The target is the Replication protein A 70 kDa DNA-binding subunit B/D first OB fold domain-containing protein from Triticum.

Target sequence: MNFHRVQMEHIYHNCWIIQARVMWKAHIKENGMGNLYLQCILLDRHGTKMEAIAYNSQAIRFNSVLETGRTYDFNRVGFNPTEMPDGHFWYLAMDFVTTLSSTTEVRCRCNK

Starting minibinder: DIEERVRRYLGFYLEFLERSGGLDPEEREGKIMAFEFQLEPLYMAYLVERYGRDDPEARRRVYAEFRAFRERLRERREEILERLRRRAQ

Predicted starting complex, target first:
């Protein structure tokens, strides 16, 4: 899946495969409801950026696995729409975020 | 118009729930969290815009309305998910 091709029809599945470099990884944060979350900026093979987010135990797992500057193959990712222009990544021209779940597998591509 | 953004995003979320029957429950849960993580602050912002936050009475009203919204949202979500479970049987 290429980030620029993501549409509303894609939110109903979690089967997507992407190859992306981690351009930036935030520190794990907690919201007002006590849920942990991890935010990243991913850059796909075609030069498109998208926010990626993981929650709770997945925030902890992906924080330990993902390193800024490295390229990974992500298997079984999802997408969710965003209509929130006031987010941390307001400069992104994407209407979607990548969701990383317990079924998401990640594999490092060592030669970048 | 923040009220319009609330209505639109809530619409996306409810339609997603209705059509999410093919997802693995754990995958669906992650997407539910992503939706609600965005929707709740948006709704709070709408309430603050509508009622203000400059005095204690306005703040109490905002929080009461927010709690009521969260309860209604939870009830609607559970109703839809229960219907999905029955269809899967």
């Amino acid at each position: 899946m290429n980030f620029h091709r993501v549409q509303m029809e894609h939110i109903y599945h979690n089967c997507w495969i992407i190859q992306a470099r981690v351009m930036w990884k935030a520190h794990i944060k907690e919201n007002g409801m006590g849920n942990l979350y991890l935010q990243c900026i991913l850059l796909d093979r075609h030069g498109t950026k998208m926010e990626a987010i993981a929650y709770n135990s997945q925030a902890i797992r992906f924080n330990s696995v993902l390193e800024t500057g490295r390229t990974y193959d992500f298997n079984r990712v999802g997408f969710n729409p965003t209509e929130m222009p006031d987010g941390h990544f307001w400069y992104l021209a994407m209407d979607f975020v990548t969701t990383l779940s317990s079924t998401t597998e990640v594999r490092c591509r060592c030669n970048k | 118009d923040i009220e319009e953004r609330v209505r639109r995003y809530l619409g996306f979320y409810l339609e997603f729930l209705e059509r999410s029957g093919g997802l693995d429950p754990e995958e669906r849960e992650g997407k539910i969290m992503a939706f609600e993580f965005q929707l709740e602050p948006l709704y709070m912002a709408y309430l603050v815009e509508r009622y203000g936050r400059d005095d204690p009475e306005a703040r109490r009203r905002v929080y009461a309305e927010f709690r009521a919204f969260r309860e209604r949202l939870r009830e609607r979500r559970e109703e839809i998910l229960e219907r999905l479970r029955r269809r899967a049987q």

All structures and outcomes here are computed predictions, untested by experiment.

Swapping Arg19 to Gln, in the binder's first helix, is expected to weaken binding. Arginine both rests against target Tyr12 and hydrogen bonds to it. The shorter glutamine keeps the contact but loses the bond, which probably explains the drop. The starting design remains the baseline.

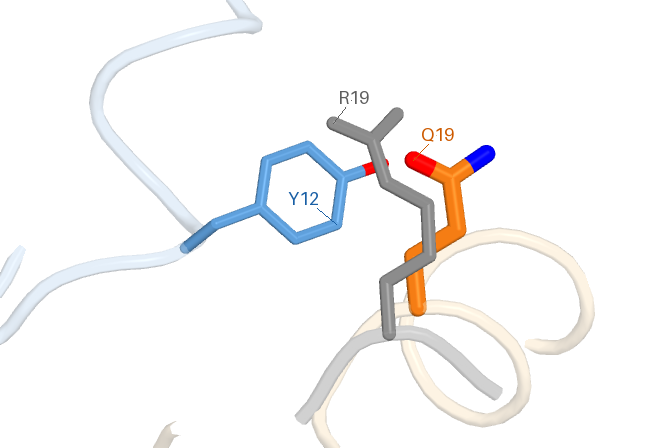
Arg19 to Gln beside target Tyr12, with the old side chain gray, the new one orange and the target blue. Here and below, any dashes link polar atoms that lie close in one sampled model; only those that persist from model to model count as bonds in the text.

Together, Glu27 to Leu and Ala34 to Tyr, in the second helix, lower predicted affinity. Leucine still touches target Asn14 but cannot make glutamate's salt bridge to Arg76 or hydrogen bond to Thr103. The bulky tyrosine trades target Tyr55 for Ile53, Thr82 and Val97, and binder Arg19 loses its hydrogen bond. Either swap could be responsible, and neither is kept.

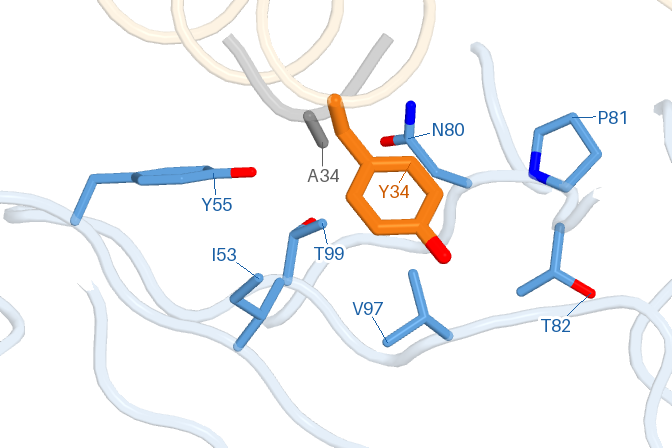
Ala34 to Tyr among target Ile53, Tyr55, Asn80, Thr82 and Val97.

All told, the variant with Tyr9 to Phe and Phe12 to Leu, in the first helix, is predicted to bind more strongly. Lacking a hydroxyl, binder Phe9 gives up a hydrogen bond to the backbone of target Pro81 but stays against Thr82 and Glu83. Leucine only grazes target Met8, while binder Arg5 gains contact with target Glu83. These contacts do not readily explain the gain. Both swaps enter the baseline.

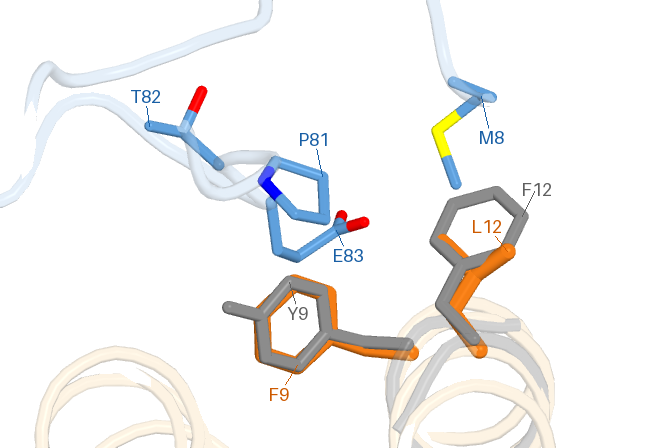
Tyr9 to Phe and Phe12 to Leu, with target Met8, Pro81, Thr82 and Glu83.

Pairing Phe16 to His in the first helix with Glu27 to Asp probably makes a far worse binder. The variant cannot be placed reliably on the target. In the baseline, Phe16 lies against target Ile11 and Tyr12, a hydrophobic patch that may suit polar histidine poorly, though the swaps are not separated here.

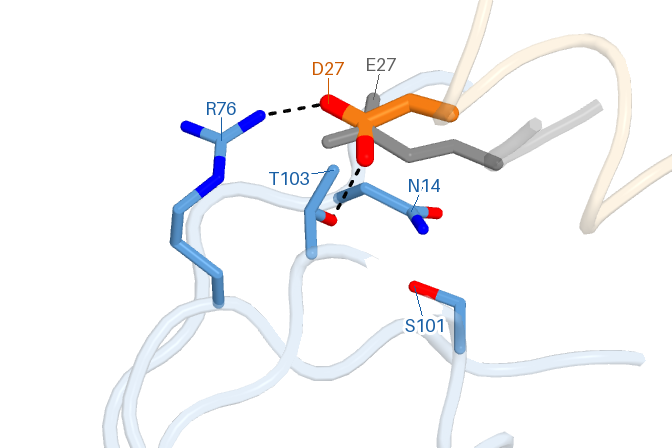
Glu27 to Asp, with target Asn14, Arg76, Ser101 and Thr103.

Against the baseline, Gln38 to Glu in the second helix ranks far lower for predicted binding. Glutamine hydrogen bonds to the target backbone at Pro81 and Glu83, whereas glutamate holds no lasting contact, and the binder shifts position. An amide can donate hydrogen bonds to backbone carbonyls and a carboxylate cannot, a likely reason why so small a change costs so much.

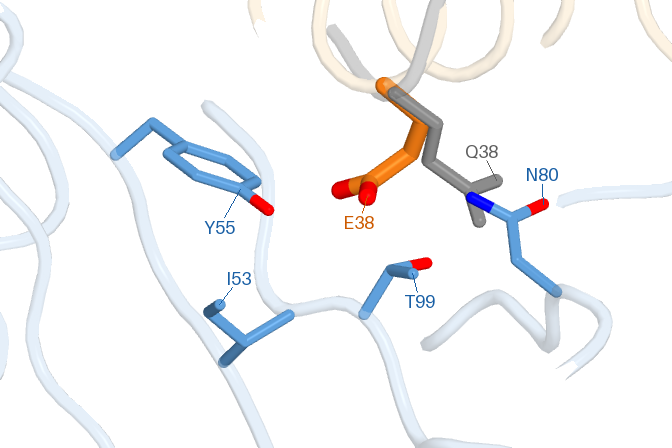
Gln38 to Glu, with the old binder overlaid on the new pose and target Ile53, Tyr55, Asn80 and Thr99 drawn.

Combining Phe16 to Tyr with Phe37 to Val in the second helix is expected to weaken binding greatly. Tyrosine preserves the contacts with target Ile11 and Tyr12. Valine, however, reaches only target Tyr55, where phenylalanine also covers Asn31, Asn35 and Tyr37. That lost coverage is a plausible cause, although the added hydroxyl may contribute.

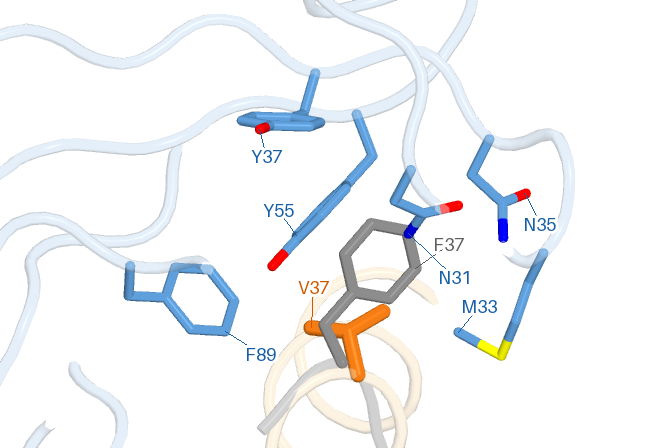
Phe37 to Val, facing target Asn31, Asn35, Tyr37 and Tyr55.

Ala34 to Glu with Phe37 to Tyr leaves predicted affinity about as it is. Glutamate hydrogen bonds to target Tyr55 and reaches Ile53, Val97 and Thr99. The new tyrosine bonds to target Tyr37 but leaves Asn35 and Tyr55. Burying polar groups costs them their bonds to water, which may offset the gains. The baseline stands.

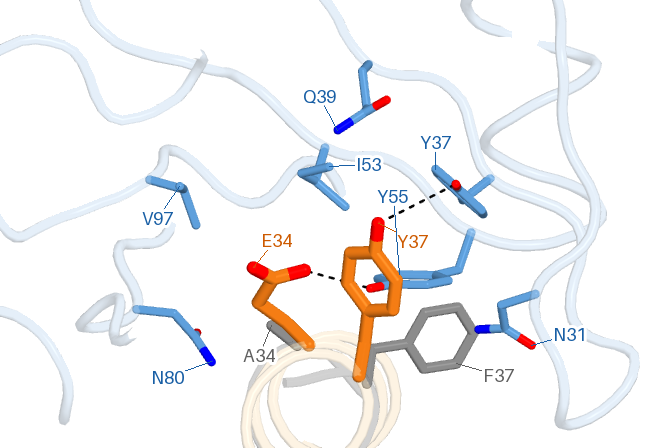
Phe37 to Tyr and Ala34 to Glu among target Asn31, Tyr37, Ile53, Tyr55 and Asn80.

Arg8 to Phe with Phe16 to His, both in the first helix, is predicted to give a much poorer binder. No dependable bound arrangement emerges. The first swap removes a salt bridge to target Glu83, and the second makes a hydrophobic contact more polar. Both variants carrying His16 fare badly, which casts suspicion on it without isolating it.

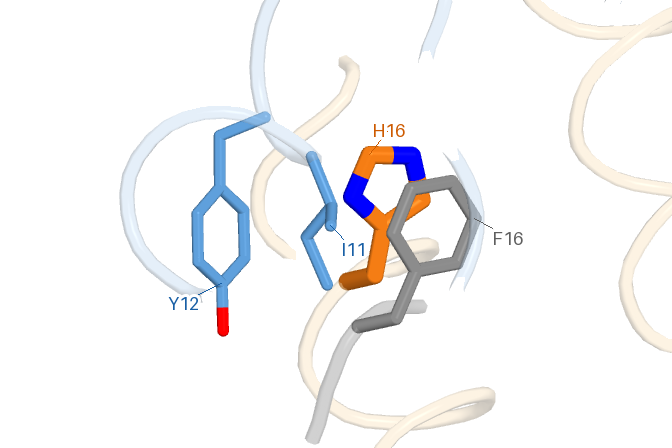
Phe16 to His beside target Ile11 and Tyr12.

Compared with the baseline, Lys31 to His in the second helix ranks higher for predicted binding. Lysine hydrogen bonds to the target backbone at Ile11 and Phe79. Histidine keeps the Phe79 bond, bonds through its ring to target Asn14 and Asn80, and lies against Gly78 and Phe79. A compact ring that both donates and accepts hydrogen bonds seems well matched to this polar site. The swap is carried forward.

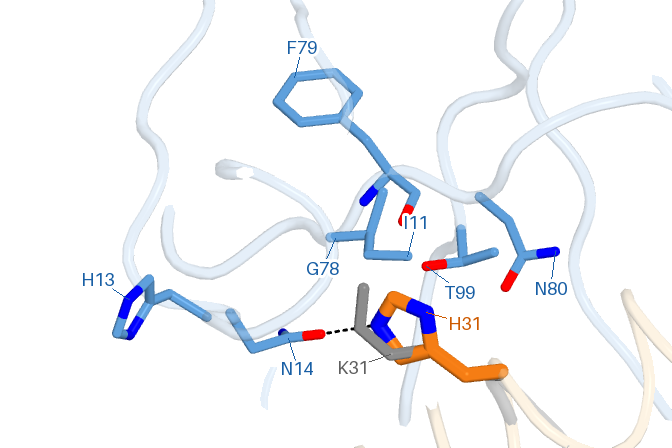
Lys31 to His among target Ile11, Asn14, Gly78, Phe79 and Asn80.

Ala34 to Pro and Pro41 to Leu, both in the second helix, are together expected to weaken binding. The new proline still touches target Tyr55 and Asn80 but loses alanine's backbone hydrogen bond to Tyr55. Leucine adds contact with target Pro85. Proline may distort the helix at position 34, though the pairing leaves the cause open.

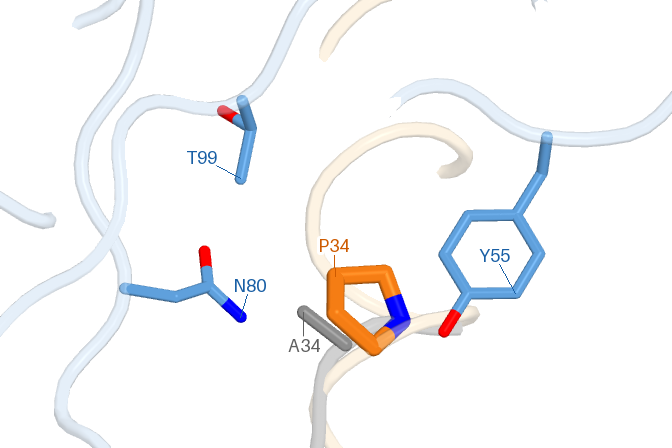
Ala34 to Pro beside target Tyr55, Asn80 and Thr99.

Phe9 to Thr with His31 to Leu sharply lowers predicted affinity. The binder's placement becomes too uncertain to assign contacts. Leucine cannot reproduce histidine's hydrogen bonds, and threonine offers less surface to target Pro81, Thr82 and Glu83, so both swaps may hurt.

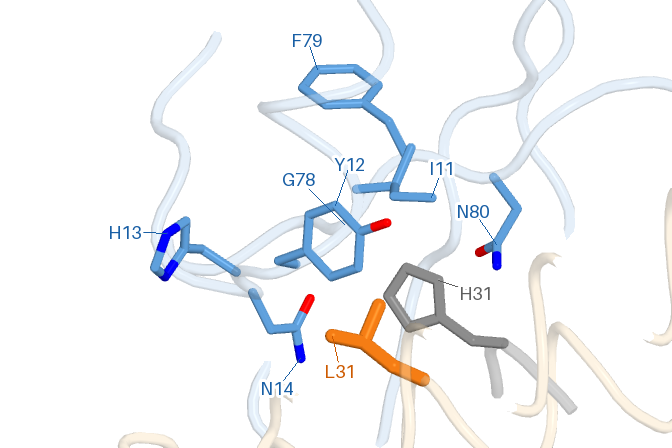
His31 to Leu, with target Asn14, Gly78, Phe79 and Asn80.

Overall, the variant with Gly30 to Ser and Phe37 to His, in the second helix, is modelled as binding more strongly. Serine meets target Ser101, where glycine hardly engages the surface. Histidine keeps most of phenylalanine's partners, exchanges target Asn35 for Met33 and hydrogen bonds to Tyr55, which binder Ala34 now releases. A polar ring may suit this mixed patch, and serine may steady the helix. Both join the baseline, with the credit undivided.

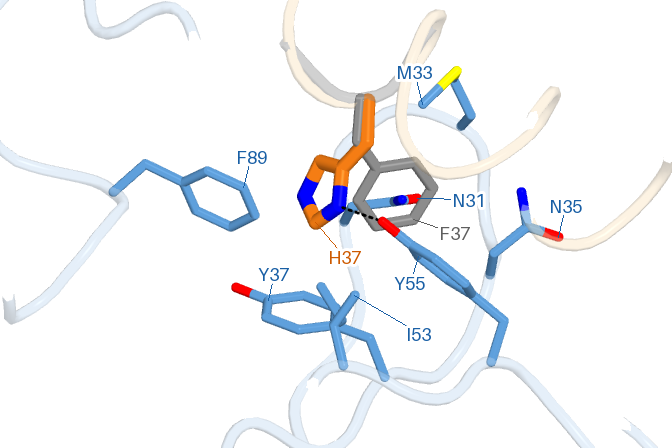
Phe37 to His among target Asn31, Met33, Tyr37, Tyr55 and Phe89.

Glu27 to Asp with His31 to Gln is predicted to be a neutral change. Aspartate loses the salt bridge to target Arg76 but hydrogen bonds to Asn14, Ser101 and Thr103. Glutamine gives up target Asn14 and Phe79 while bonding to Asn80 and Thr99. One polar network apparently substitutes for another, and the baseline is unchanged.

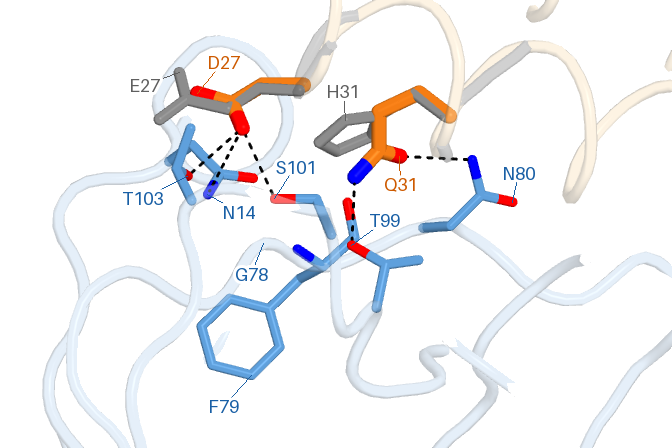
His31 to Gln and Glu27 to Asp, with target Asn14, Asn80, Thr99, Ser101 and Thr103.

Set beside the baseline, the variant with Arg5 to Tyr in the first helix and His31 to Arg ranks lower for predicted binding. Tyrosine bonds to the target backbone but forfeits the salt bridge to Glu83. Binder Arg31 reaches the backbone of target Ile11 and His13 while losing Asn14. Binder Phe9 and Gln38 also lose their hold on target Pro81, so the new bonds may come at the expense of more useful contacts.

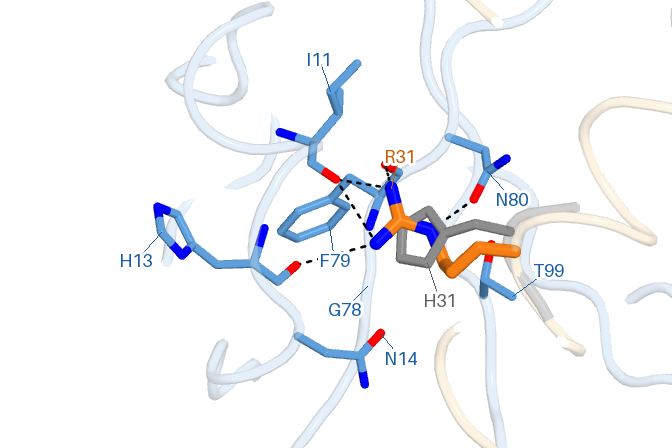
His31 to Arg among target Ile11, His13, Asn14, Phe79 and Asn80.

Glu27 to Gln is expected to leave binding essentially as it is. The amide retains contact with target Asn14 and the hydrogen bond to Thr103, losing only the salt bridge to Arg76. The charge therefore appears dispensable here. The baseline keeps glutamate.

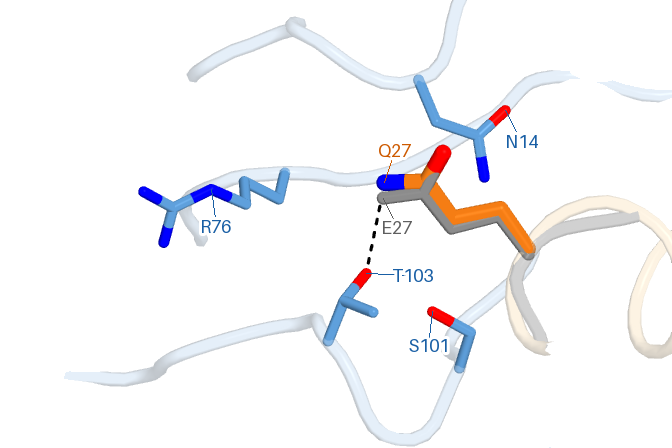
Glu27 to Gln beside target Asn14, Arg76 and Thr103.

Glu26 to Tyr, early in the second helix, has little effect on computed affinity. Both side chains merely brush target Ser101 and Ser102, which probably explains why such different chemistry goes unnoticed. The swap is not adopted.

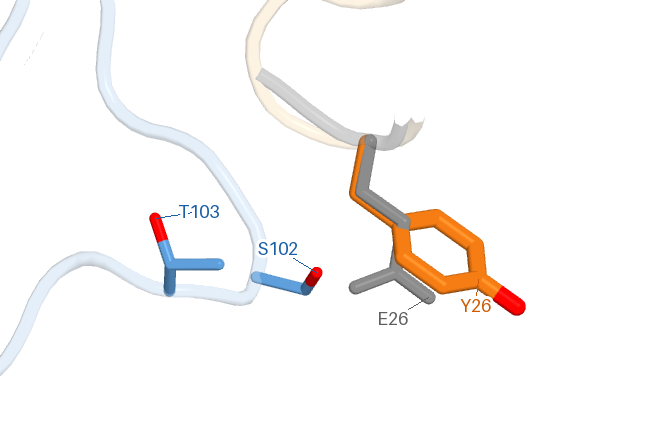
Glu26 to Tyr near target Ser102 and Thr103.

On balance, the His37 to Asn variant is predicted to bind about as well as the baseline. Asparagine loses target Tyr37 and Phe89 but still touches Met33 and Tyr55, and it hydrogen bonds to target Asn31 and Asn35. These bonds may compensate for the missing ring, as valine's side chain could not. Histidine stays.

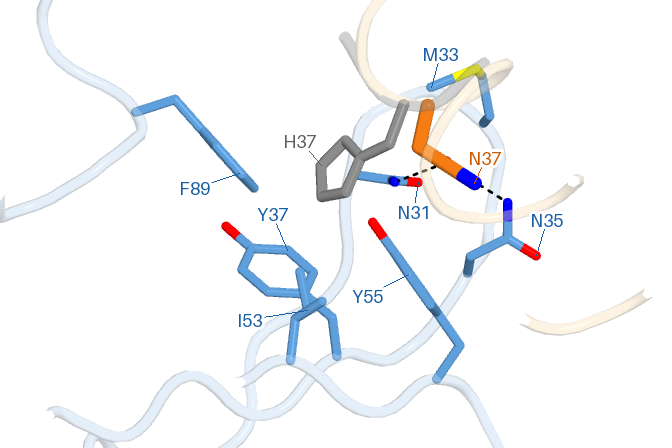
His37 to Asn among target Asn31, Met33, Asn35 and Tyr55.

Pro41 to Phe is probably neutral for binding, according to the prediction. Proline scarcely reaches target Pro85, whereas phenylalanine rests on both Pro85 and Phe89. Elsewhere, binder Leu12 loses target Met8. The added surface brings no evident advantage, and the swap is set aside.

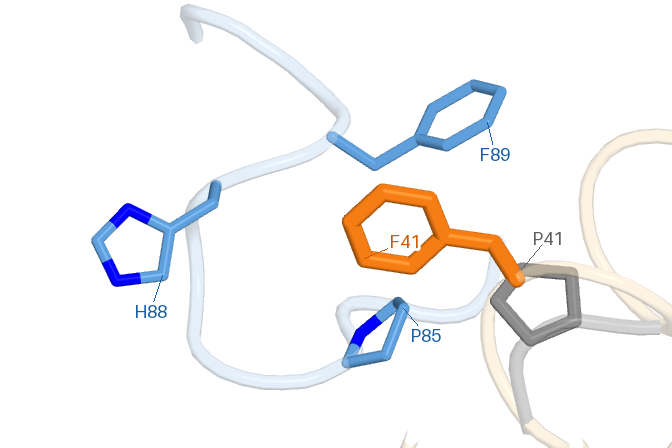
Pro41 to Phe beside target Pro85, His88 and Phe89.

Relative to the baseline, Arg19 to Lys with Gln38 to Glu ranks far lower for predicted binding. Neither new side chain keeps a stable contact. Lysine loses target Tyr12, and glutamate loses the hydrogen bonds to target Trp90 and the backbone of Pro81 and Glu83. Since Gln38 to Glu is very damaging alone in an earlier baseline, it could account for much of this result.

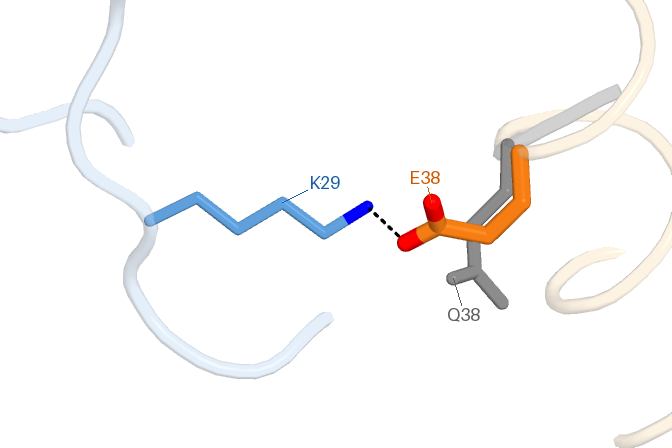
Gln38 to Glu, with the old binder overlaid on the new pose and target Lys29 drawn.

The best design overall carries Tyr9 to Phe, Phe12 to Leu, Gly30 to Ser, Lys31 to His and Phe37 to His. It is predicted to bind far better than the starting design, with a confidently modelled interface.

Final sequence: DIEERVRRFLGLYLEFLERSGGLDPEERESHIMAFEHQLEPLYMAYLVERYGRDDPEARRRVYAEFRAFRERLRERREEILERLRRRAQ

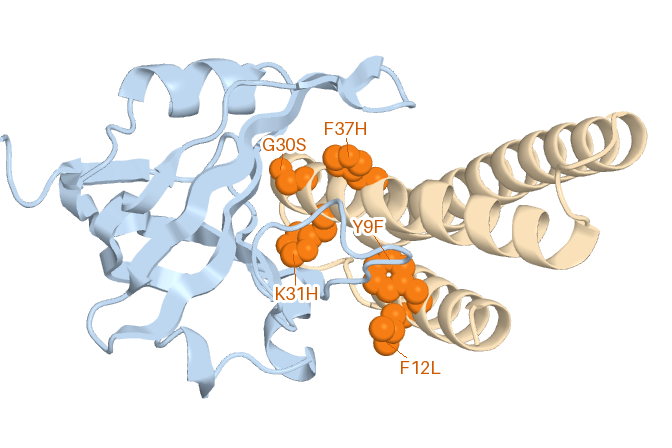
The final complex, with the target pale blue, the binder pale orange and side chains that differ from the start as orange spheres.

The predictions favor a binder whose second helix supplies well-placed hydrogen bonds. Position 38 calls for glutamine's amide, facing the target backbone at Pro81 and Glu83. Position 31 favors histidine between target Asn14 and Asn80, the only gain traced to a single swap, although glutamine is tolerated alongside binder Asp27. Position 37 accepts a ring or a hydrogen-bonding amide near target Tyr55, and position 27 appears to need a polar partner for target Thr103 more than a charge. Binder Ser30 belongs to a favorable pair, while aromatic rings at 26 and 41 add nothing evident.

On the first helix, the predictions favor keeping Phe16 against target Ile11 and Tyr12, Arg19 bonded to target Tyr12, and Arg5 near target Glu83, along with the binder's Phe9 and Leu12 pair. The clearest swaps to avoid are Gln38 to Glu and Arg19 to Gln. Judged only from paired swaps, histidine at 16, leucine at 27 or 31, tyrosine or proline at 34 and valine at 37 are also suspect.